Engineer: What surface of the target does the binder cover?

Analyst: A stretch of helices and adjoining loops, mixing hydrophobic and charged side chains, on cytokinin riboside 5'-monophosphate phosphoribohydrolase from Bacillota. The structures and outcomes here all come from computation, with nothing measured in a lab.

Engineer: The target sequence is: MNICVYGASSALLKNIYYEKTEELGRAIGKRGHGLVFGGGATGMMGAAARGVAAENGYILGIAPRFFDQPGVLYEKCTEFIFTENMRERKKLLEEKSDATIVAPGGIGTYDEFFEIFTLKSLKRIDRPIVLYNIDGYYDKMKALLEYTAEEKFMDFSVLDLVVFLDEPTAVLDYLENYKK

The starting design, a 72-residue minibinder with two helices and a tail, is: GAEERMRELDKELIALYLQLFALYGQLARADGDEAAEVEAQIAEVDAQISEVMKEFAPLHLALTGQPNPFPS

Co-folded model of the target and the binder:
């Protein structure tokens, strides 16, 4: 399957985030899956891509042309699609993939997550969505979503649309066993 | 200067992403015609993010040496 990985681009985070994301990338490649990602050379994006590349896996990068500058984009992608803007990039990341993994990230990663989550809630897309909960990073996101349902801002059934997992084996087993 | 311009763009990006979060919430509760209007607003905010990113990304790289095209 083609697995989309969202995540931070920053190179200034705790080493555990990069290590566990690279481990996930190796597991993706070792199981014969492909990576679809935002094309970045650093952060969670770079870590996932390096992991898949280490196992000679398929890597599709998707980024706007204005990011094509020295050091910004990962250079060892199997294929690369240049887009005109961020909206086109976001749409192609969704269209070119079968599953979504949300690695640790900030507000841009949250945008990508909440978009795909909303689309799934509207039944416009049906795919596994995993928050890759390295070192408990997404514990407070999980608590926020649970509280939102408790306060009736959304139905409890919406919580079933995403899962929180922290081990690459568990993540990939979930994706592979997902029933539409 | 360049550093002040980068901080201005960073604040603008954060504000645009916050608008998107509000629009996703509206979309989740919208029906037919309302959903189409919200989707059009999402597309417009996405376009504004793209324009800001065109200036922010190279400026961030030039000032910090870090290829980080998104606010952290």
């Amino acid at each position: 399957m083609n697995i989309c990985v969202y995540g931070a681009s920053s190179a200034l985070l705790k080493n555990i985030y990069y290590e566990k994301t690279e481990e996930l990338g190796r597991a993706i490649g070792k199981r014969g899956h492909g990576l679809v990602f935002g094309g970045g050379a650093t952060g969670m994006m770079g870590a996932a891509a390096r992991g898949v590349a280490a196992e000679n896996g398929y890597i599709l990068g998707i980024a706007p042309r204005f990011f094509d500058q020295p050091g910004v984009l990962y250079e060892k992608c199997t294929e690369f699609i240049f887009t005109e803007n961020m909206r086109e990039r976001k749409k192609l990341l969704e269209e070119k993939s079968d599953a979504t993994i949300v690695a640790p990230g900030g507000i841009g990663t949250y945008d990508e997550f909440f978009e795909i989550f909303t689309l799934k809630s509207l039944k416009r897309i049906d795919r596994p969505i995993v928050l890759y909960n390295i070192d408990g990073y997404y514990d407070k996101m999980k608590a926020l979503l649970e509280y939102t349902a408790e306060e009736k801002f959304m139905d409890f059934s919406v919580l079933d649309l995403v899962v929180f997992l922290d081990e690459p084996t568990a993540v990939l087993d979930y994706l592979e066993n997902y029933k539409k | 200067g360049a550093e002040e311009r980068m901080r201005e763009l960073d604040k603008e990006l954060i504000a645009l992403y916050l608008q998107l979060f509000a629009l996703y919430g509206q979309l989740a509760r919208a029906d037919g015609d309302e959903a189409a209007e919200v989707e059009a607003q999402i597309a417009e905010v996405d376009a504004q993010i793209s324009e800001v990113m065109k200036e922010f990304a190279p400026l961030h790289l030039a000032l910090t040496g870090q290829p980080n095209p998104f606010p952290s």

Would changing the binder's glutamate 39 to glycine improve our prospects?

Analyst: No, it's a large predicted setback. Glu39, on the second helix, forms a salt bridge with the target's Arg124, and this candidate has no reliable placement. Glycine removes the charge and tends to destabilize helices, and either could matter.

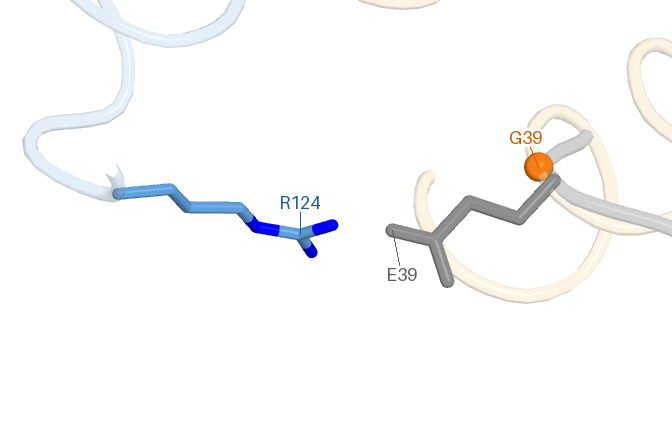
Glutamate 39 to glycine near Arg124, with the old side chain in gray, the new in orange and target residues in blue. Only one of the repeated predictions is pictured each time, with dashes for its possible hydrogen bonds; the discussion ignores those that don't recur across predictions.

Engineer: Is lysine 54 to histidine bad news for binding?

Analyst: Yes, predicted binding suffers. Lys54, further along that helix, rests against the target's Phe66. With histidine the binder's position becomes uncertain, perhaps because a short, rigid ring can't imitate lysine's flexible chain.

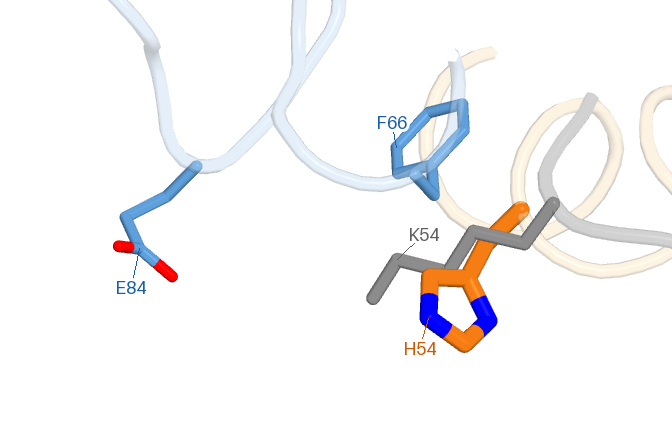
Lysine 54 to histidine, with the target's Phe66 and Glu84.

Engineer: Is lysine 54 to leucine a favourable change?

Analyst: No, it's predicted to be strongly unfavourable. No dependable complex replaces the one with lysine on the target's Phe66. Hydrophobicity alone seems insufficient, so length or positive charge may count.

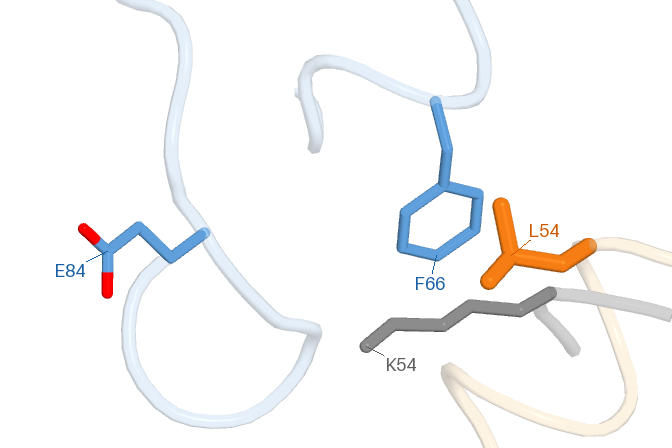
Leucine in place of lysine 54, beside the target's Phe66 and Glu84.

Engineer: Would isoleucine 49 to tyrosine with serine 50 to glutamine improve on the working design?

Analyst: No, the prediction is a major setback. On the second helix, Ile49 has no consistent partner, while Ser50 nestles against the target's Asn85 and Met86 and hydrogen bonds to the Met86 backbone. The candidate docks unconvincingly. Glutamine may crowd that close approach, though tyrosine could share the blame.

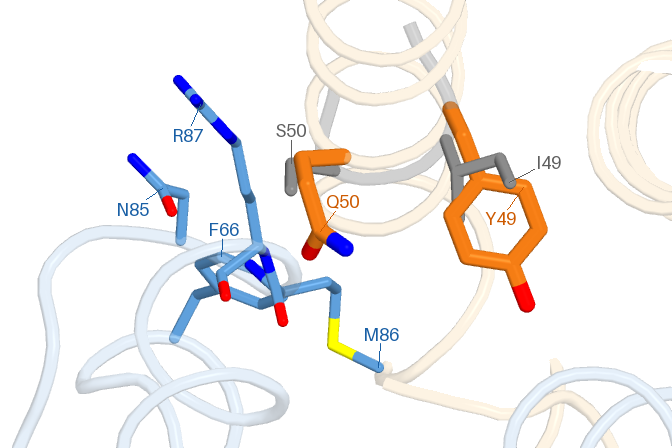
Isoleucine 49 to tyrosine and serine 50 to glutamine, overlaid on the earlier pose near the target's Phe66, Asn85, Met86 and Arg87.

Engineer: Are tyrosine 24 to arginine and histidine 60 to tyrosine bad news?

Analyst: No, good news: predicted binding rises, and this becomes the working design. Tyr24, on the first helix, hydrogen bonds to the target's Lys90 and Asp111. Arginine forms salt bridges with the target's Asp111 and Glu115 and still lies against Phe114, though close to the positive Lys90.

Position 60 makes no lasting contact either way. The binder's Leu61 gains the target's Gln69, while its Pro67 leaves Thr42. The salt bridges may help, but neither mutation is tested alone.

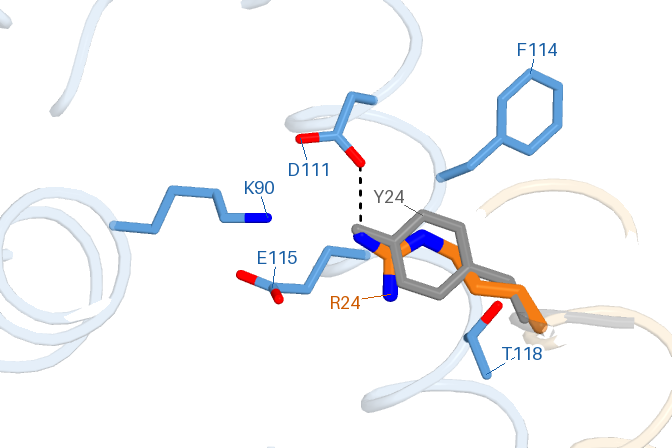
Tyrosine 24 to arginine among the target's Lys90, Asp111, Phe114, Glu115 and Thr118.

Engineer: Is it favourable to combine tyrosine 17 to tryptophan, leucine 18 to serine, arginine 24 to isoleucine and serine 50 to threonine?

Analyst: No, it's computed to be highly unfavourable, with no trustworthy pose. Tyr17 sits against the target's Ile107 and Asp111, and Leu18 grazes Ile107. Isoleucine can't make Arg24's salt bridges, and threonine adds a branch where Ser50 meets the target's backbone. Any of these could be responsible.

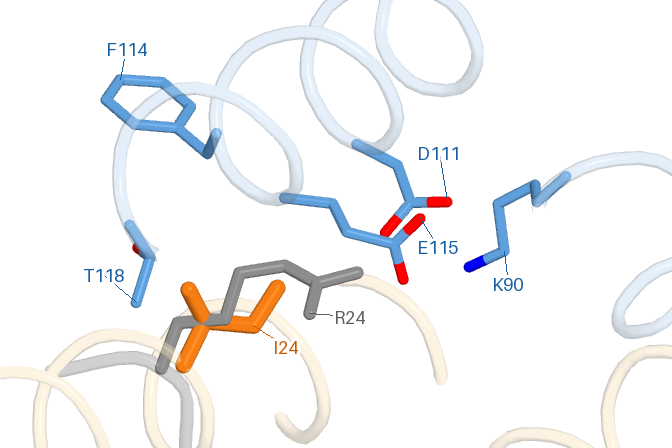
Arginine 24 to isoleucine, superimposed on the earlier pose by the target's Lys90, Asp111, Phe114, Glu115 and Thr118.

Engineer: Would aspartate 46 to glutamate with proline 58 to arginine be an upgrade?

Analyst: No, a big predicted setback, and the placement turns uncertain. On the second helix, Asp46 touches the target's Arg87 and pairs with Lys90, close to the negative Glu115. Pro58 only brushes the target's Gln69. A longer acid might fit those mixed charges poorly, or replacing proline might reshape the helix.

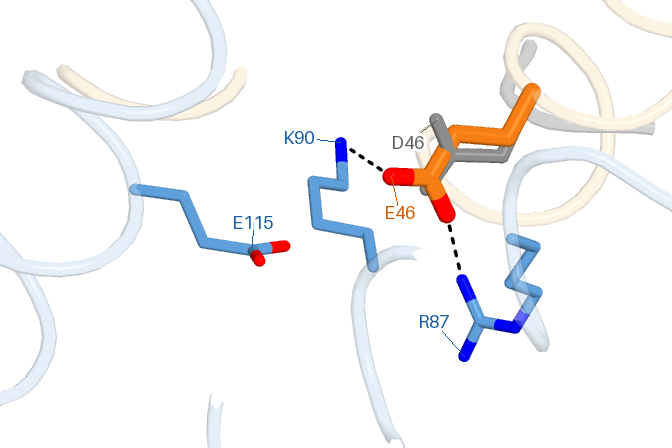
Aspartate 46 to glutamate, with the target's Arg87, Lys90 and Glu115.

Engineer: Is phenylalanine 70 to leucine bad news?

Analyst: Yes, predicted binding suffers badly. Phe70, in the tail, leans on the target's Ile107, whereas leucine finds no steady partner. The binder's Asp46 gains a salt bridge with the target's Arg87, but that apparently can't make up for the ring.

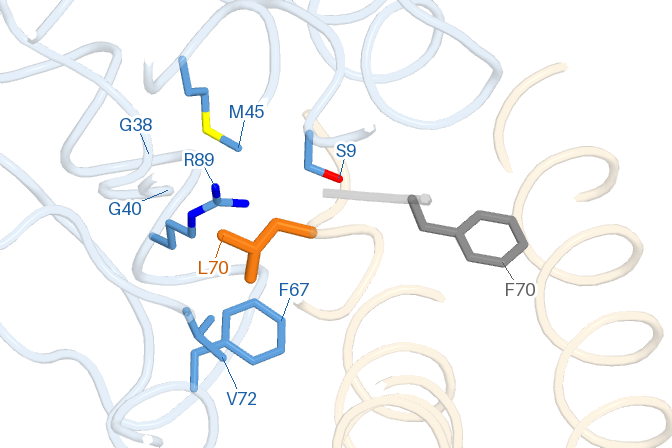
Phenylalanine 70 to leucine, with the old binder overlaid on the new pose near the target's Ser9, Met45, Phe67, Val72 and Arg89.

Engineer: Are leucine 18 to phenylalanine, alanine 43 to glutamate, methionine 53 to tryptophan and lysine 54 to arginine favourable together?

Analyst: No, they're predicted to be very unfavourable, despite new contacts. Phe18 settles on the target's Ile107, Trp53 adds Met86 to methionine's partners Phe66 and Phe67, and Arg54 hydrogen bonds to the Glu84 backbone. Like alanine, Glu43 merely skims the target's Arg87.

Meanwhile, the binder's Phe70 moves from the target's Ile107 to Met45 and Phe67, its Asn68 loses a hydrogen bond to Ser9, and its Leu61 leaves Val72. That rearrangement may outweigh the gains.

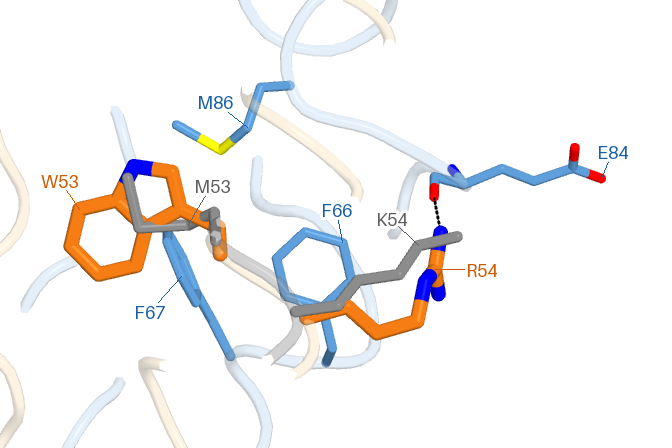
Methionine 53 to tryptophan and lysine 54 to arginine, with the target's Phe66, Phe67, Glu84 and Met86.

Engineer: Would leucine 61 to glutamate improve the working design?

Analyst: No, expect a large setback. Leu61, late in the second helix, lies on the target's Gln69 and Val72. Glutamate makes only glancing contact with Gln69 and Pro70, which suggests this spot needs a nonpolar side chain.

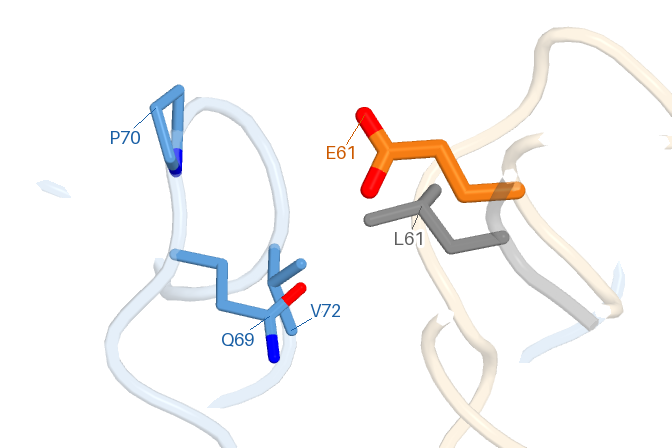
Leucine 61 to glutamate beside the target's Gln69, Pro70 and Val72.

Engineer: Is proline 71 to phenylalanine bad news?

Analyst: No, predicted binding rises, and the mutation is carried forward. Pro71, in the tail, touches only the target's Phe67. Phenylalanine keeps that contact and fills a pocket lined by the target's Ser9, Gly38, Gly40, Met45, Val72, Leu73 and Arg89, while its backbone hydrogen bonds to Ser9.

The binder's Ser72 also reaches the target's Gly108, and its Asp46 pairs with Arg87. Burying the ring probably anchors the tail, helped by a backbone NH that proline lacks.

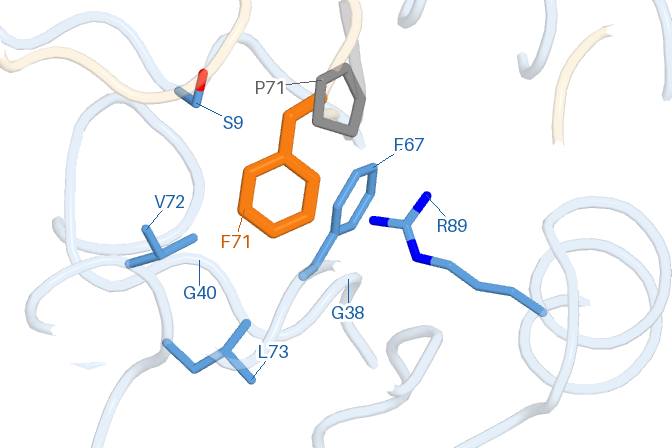
Proline 71 to phenylalanine among the target's Ser9, Gly38, Gly40, Phe67, Val72, Leu73 and Arg89.

Engineer: Is tyrosine 17 to phenylalanine with valine 38 to isoleucine favourable?

Analyst: It's predicted to be neutral, so the working design stands. Either ring at 17 covers the target's Ile107 and Asp111, suggesting the hydroxyl is dispensable. Neither residue at 38 engages the target consistently.

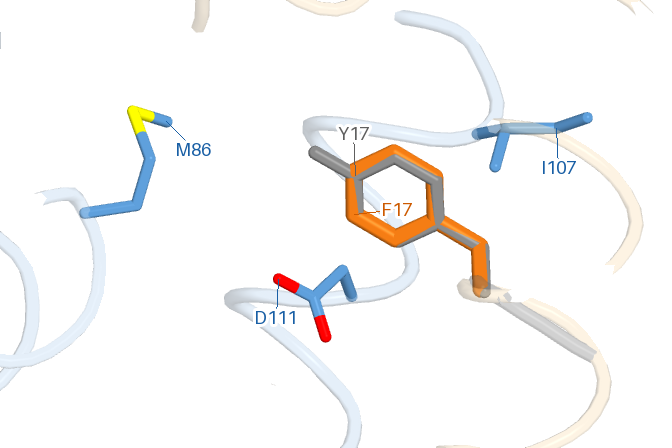
Tyrosine 17 to phenylalanine, with the target's Met86, Ile107 and Asp111.

Engineer: Would tyrosine 17 to phenylalanine with arginine 29 to glutamine be an improvement?

Analyst: No, it's a lateral change in the prediction, and isn't kept. The ring retains the same partners, and position 29, on the first helix, has no stable contact before or after.

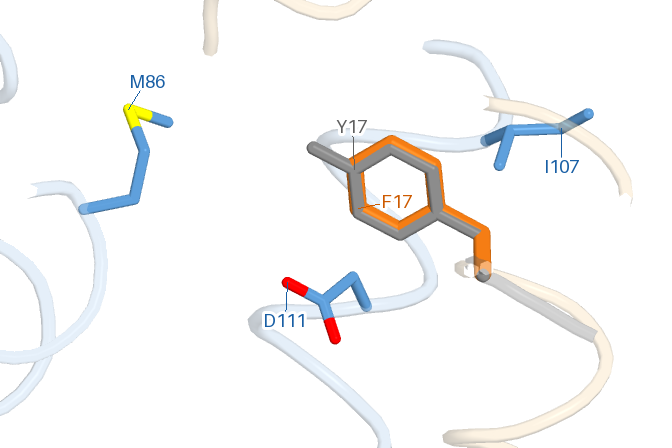
Phenylalanine replacing tyrosine 17 near the target's Met86, Ile107 and Asp111.

Engineer: Are glutamate 39 to asparagine, isoleucine 49 to leucine, methionine 53 to tyrosine and serine 72 to leucine bad news?

Analyst: Yes, predicted binding falls sharply. Asn39 gives up the salt bridge with the target's Arg124. Leu49 loses a faint contact with the target's Met86, which Tyr53 now reaches.

Ser72, the binder's last residue, hydrogen bonds to the target's Thr109, Glu112 and Gly7 backbone. Leucine trades those bonds for packing against Tyr6 and Glu112. The lost polar contacts are plausible causes, though inseparable here.

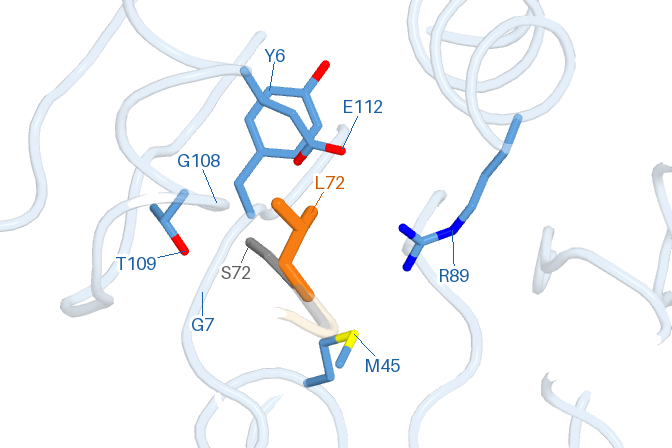
Serine 72 to leucine, with the target's Tyr6, Gly7, Met45, Arg89, Gly108, Thr109 and Glu112.

Engineer: Is it favourable to combine arginine 24 to tyrosine, arginine 29 to glutamine, glutamate 39 to aspartate and alanine 57 to valine?

Analyst: Yes, it's predicted to be favourable, and the working design takes them all. Tyr24 exchanges arginine's salt bridges for hydrogen bonds to the target's Lys90 and Asp111. Asp39 keeps the bridge to the target's Arg124, Gln29 grazes Phe153, and Val57 adds Phe66 to alanine's contact with Phe67.

The binder's Leu27 gains the target's Arg124, while its Met53 leaves Phe67. No single mutation can take the credit. Position 24 has now changed in both directions in improved candidates, so neither residue is clearly preferable.

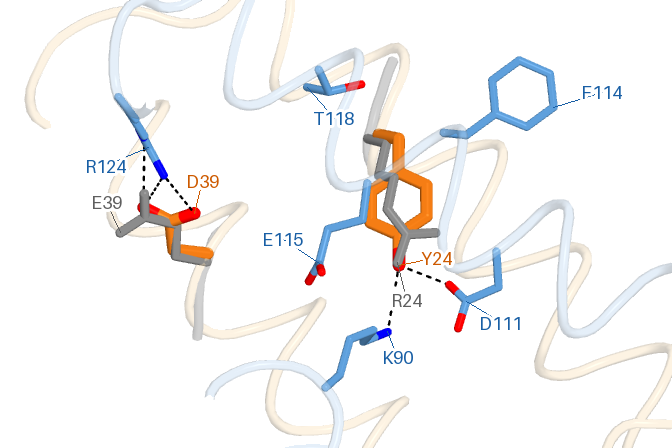
Arginine 24 to tyrosine and glutamate 39 to aspartate, with the target's Lys90, Asp111, Phe114, Glu115, Thr118 and Arg124.

Engineer: Would phenylalanine 71 to lysine improve things?

Analyst: No, it's a severe predicted setback. Lysine leaves the ring's pocket, loses the bonds to the target's Ser9 and just brushes Gly106, Ile107 and Gly108. The binder's Leu61 also loses its contacts. A largely nonpolar pocket bordered by the target's Arg89 probably disfavours a positive charge.

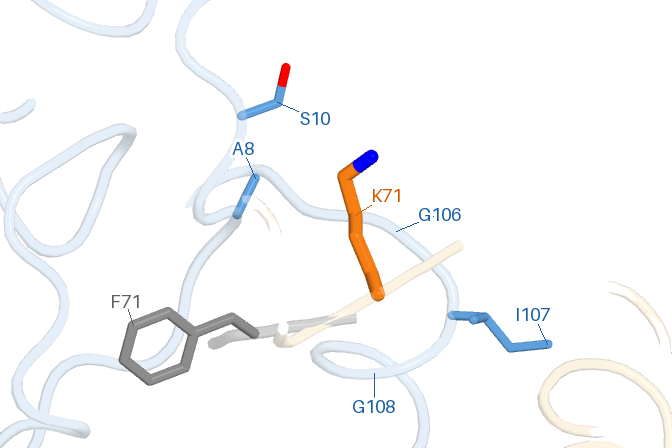
Phenylalanine 71 to lysine, with the old binder superimposed on the new pose near the target's Ala8, Ser10, Gly106, Ile107 and Gly108.

Engineer: Is serine 72 to arginine bad news?

Analyst: Yes, predicted binding drops steeply. Arginine forms salt bridges with the target's Asp111 and Glu112, but loses serine's hydrogen bonds to Gly7 and Thr109 and approaches the positive Arg89 and Lys90. The site seems to suit a small hydroxyl better.

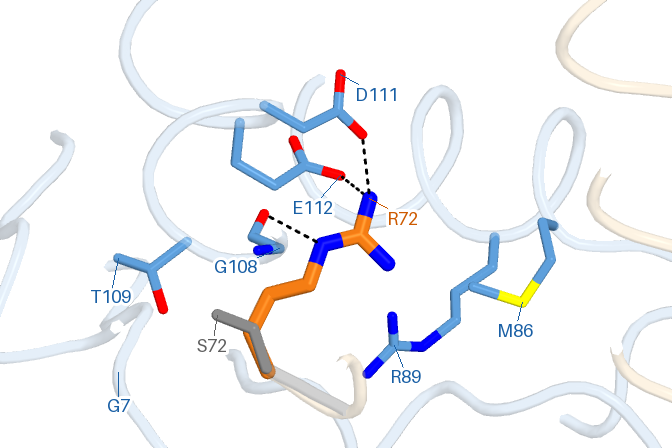
Serine 72 to arginine among the target's Gly7, Met86, Arg89, Gly108, Thr109, Asp111 and Glu112.

Engineer: Is aspartate 39 to tyrosine with serine 72 to tryptophan favourable?

Analyst: No, it's computed to be markedly unfavourable. Tyr39 lies against the target's Leu119 and Arg124 without a salt bridge. Trp72 reaches the target's Tyr6, Met86, Lys90 and Leu93 but lacks serine's bonds to Gly7, Thr109 and Glu112. The binder's Phe71 also loses its backbone-to-backbone bond with the target's Ser9. Extra packing apparently can't replace those polar contacts.

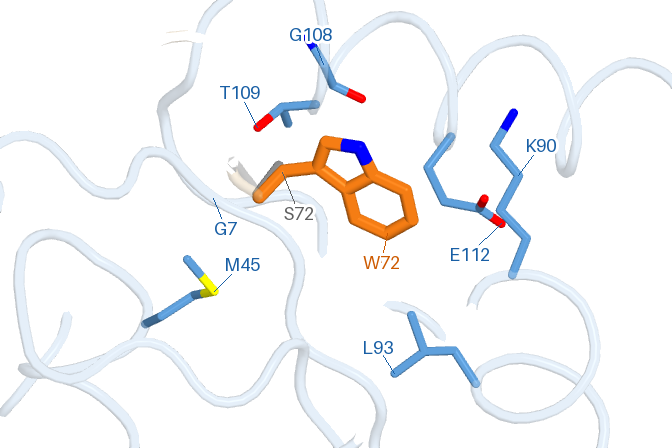
Serine 72 to tryptophan, with the target's Gly7, Met45, Lys90, Leu93, Gly108, Thr109 and Glu112.

Engineer: Which design comes out best overall?

Analyst: The working design, which is predicted to be far better than the start and has a confidently modelled interface. It carries arginine 29 to glutamine, glutamate 39 to aspartate, alanine 57 to valine, histidine 60 to tyrosine and proline 71 to phenylalanine.

Its sequence is: GAEERMRELDKELIALYLQLFALYGQLAQADGDEAAEVDAQIAEVDAQISEVMKEFVPLYLALTGQPNPFFS

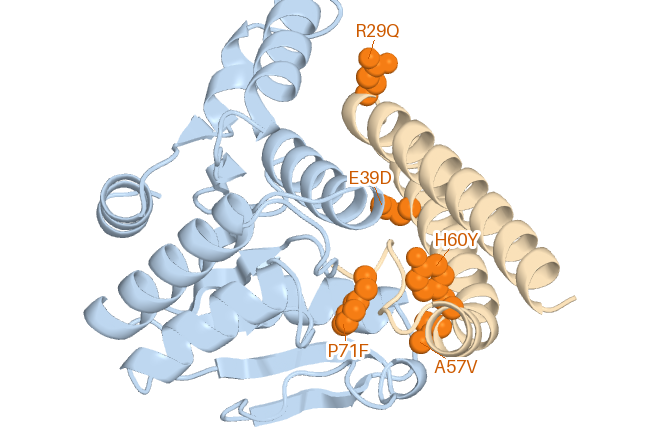
The final complex, with the target in pale blue, the binder in pale orange and side chains that differ from the start as orange spheres.

Engineer: What does this target want from a binder?

Analyst: In the tail, the predictions favour phenylalanine at 70 against the target's Ile107, phenylalanine at 71 in the pocket by Met45 and Phe67, and a small serine at 72 bonding to Gly7, Thr109 and Glu112.

On the first helix, the favoured designs place rings at 17 and 21 over the target's Ile107, tyrosine or arginine at 24 facing Asp111, and leucine at 27 against Thr118 and Leu122. On the second, they keep an acid at 39 for the target's Arg124, aspartate at 46 for Arg87 and Lys90, and serine at 50 against the Met86 backbone. Met53, Lys54, Val57 and Leu61 cover the target's surface around Phe66, Phe67 and Val72.

The predictions argue against losing the acid at 39, putting histidine or leucine at 54, adding glutamate at 61 or lysine at 71, and enlarging 72, even when a bigger side chain touches more of the target.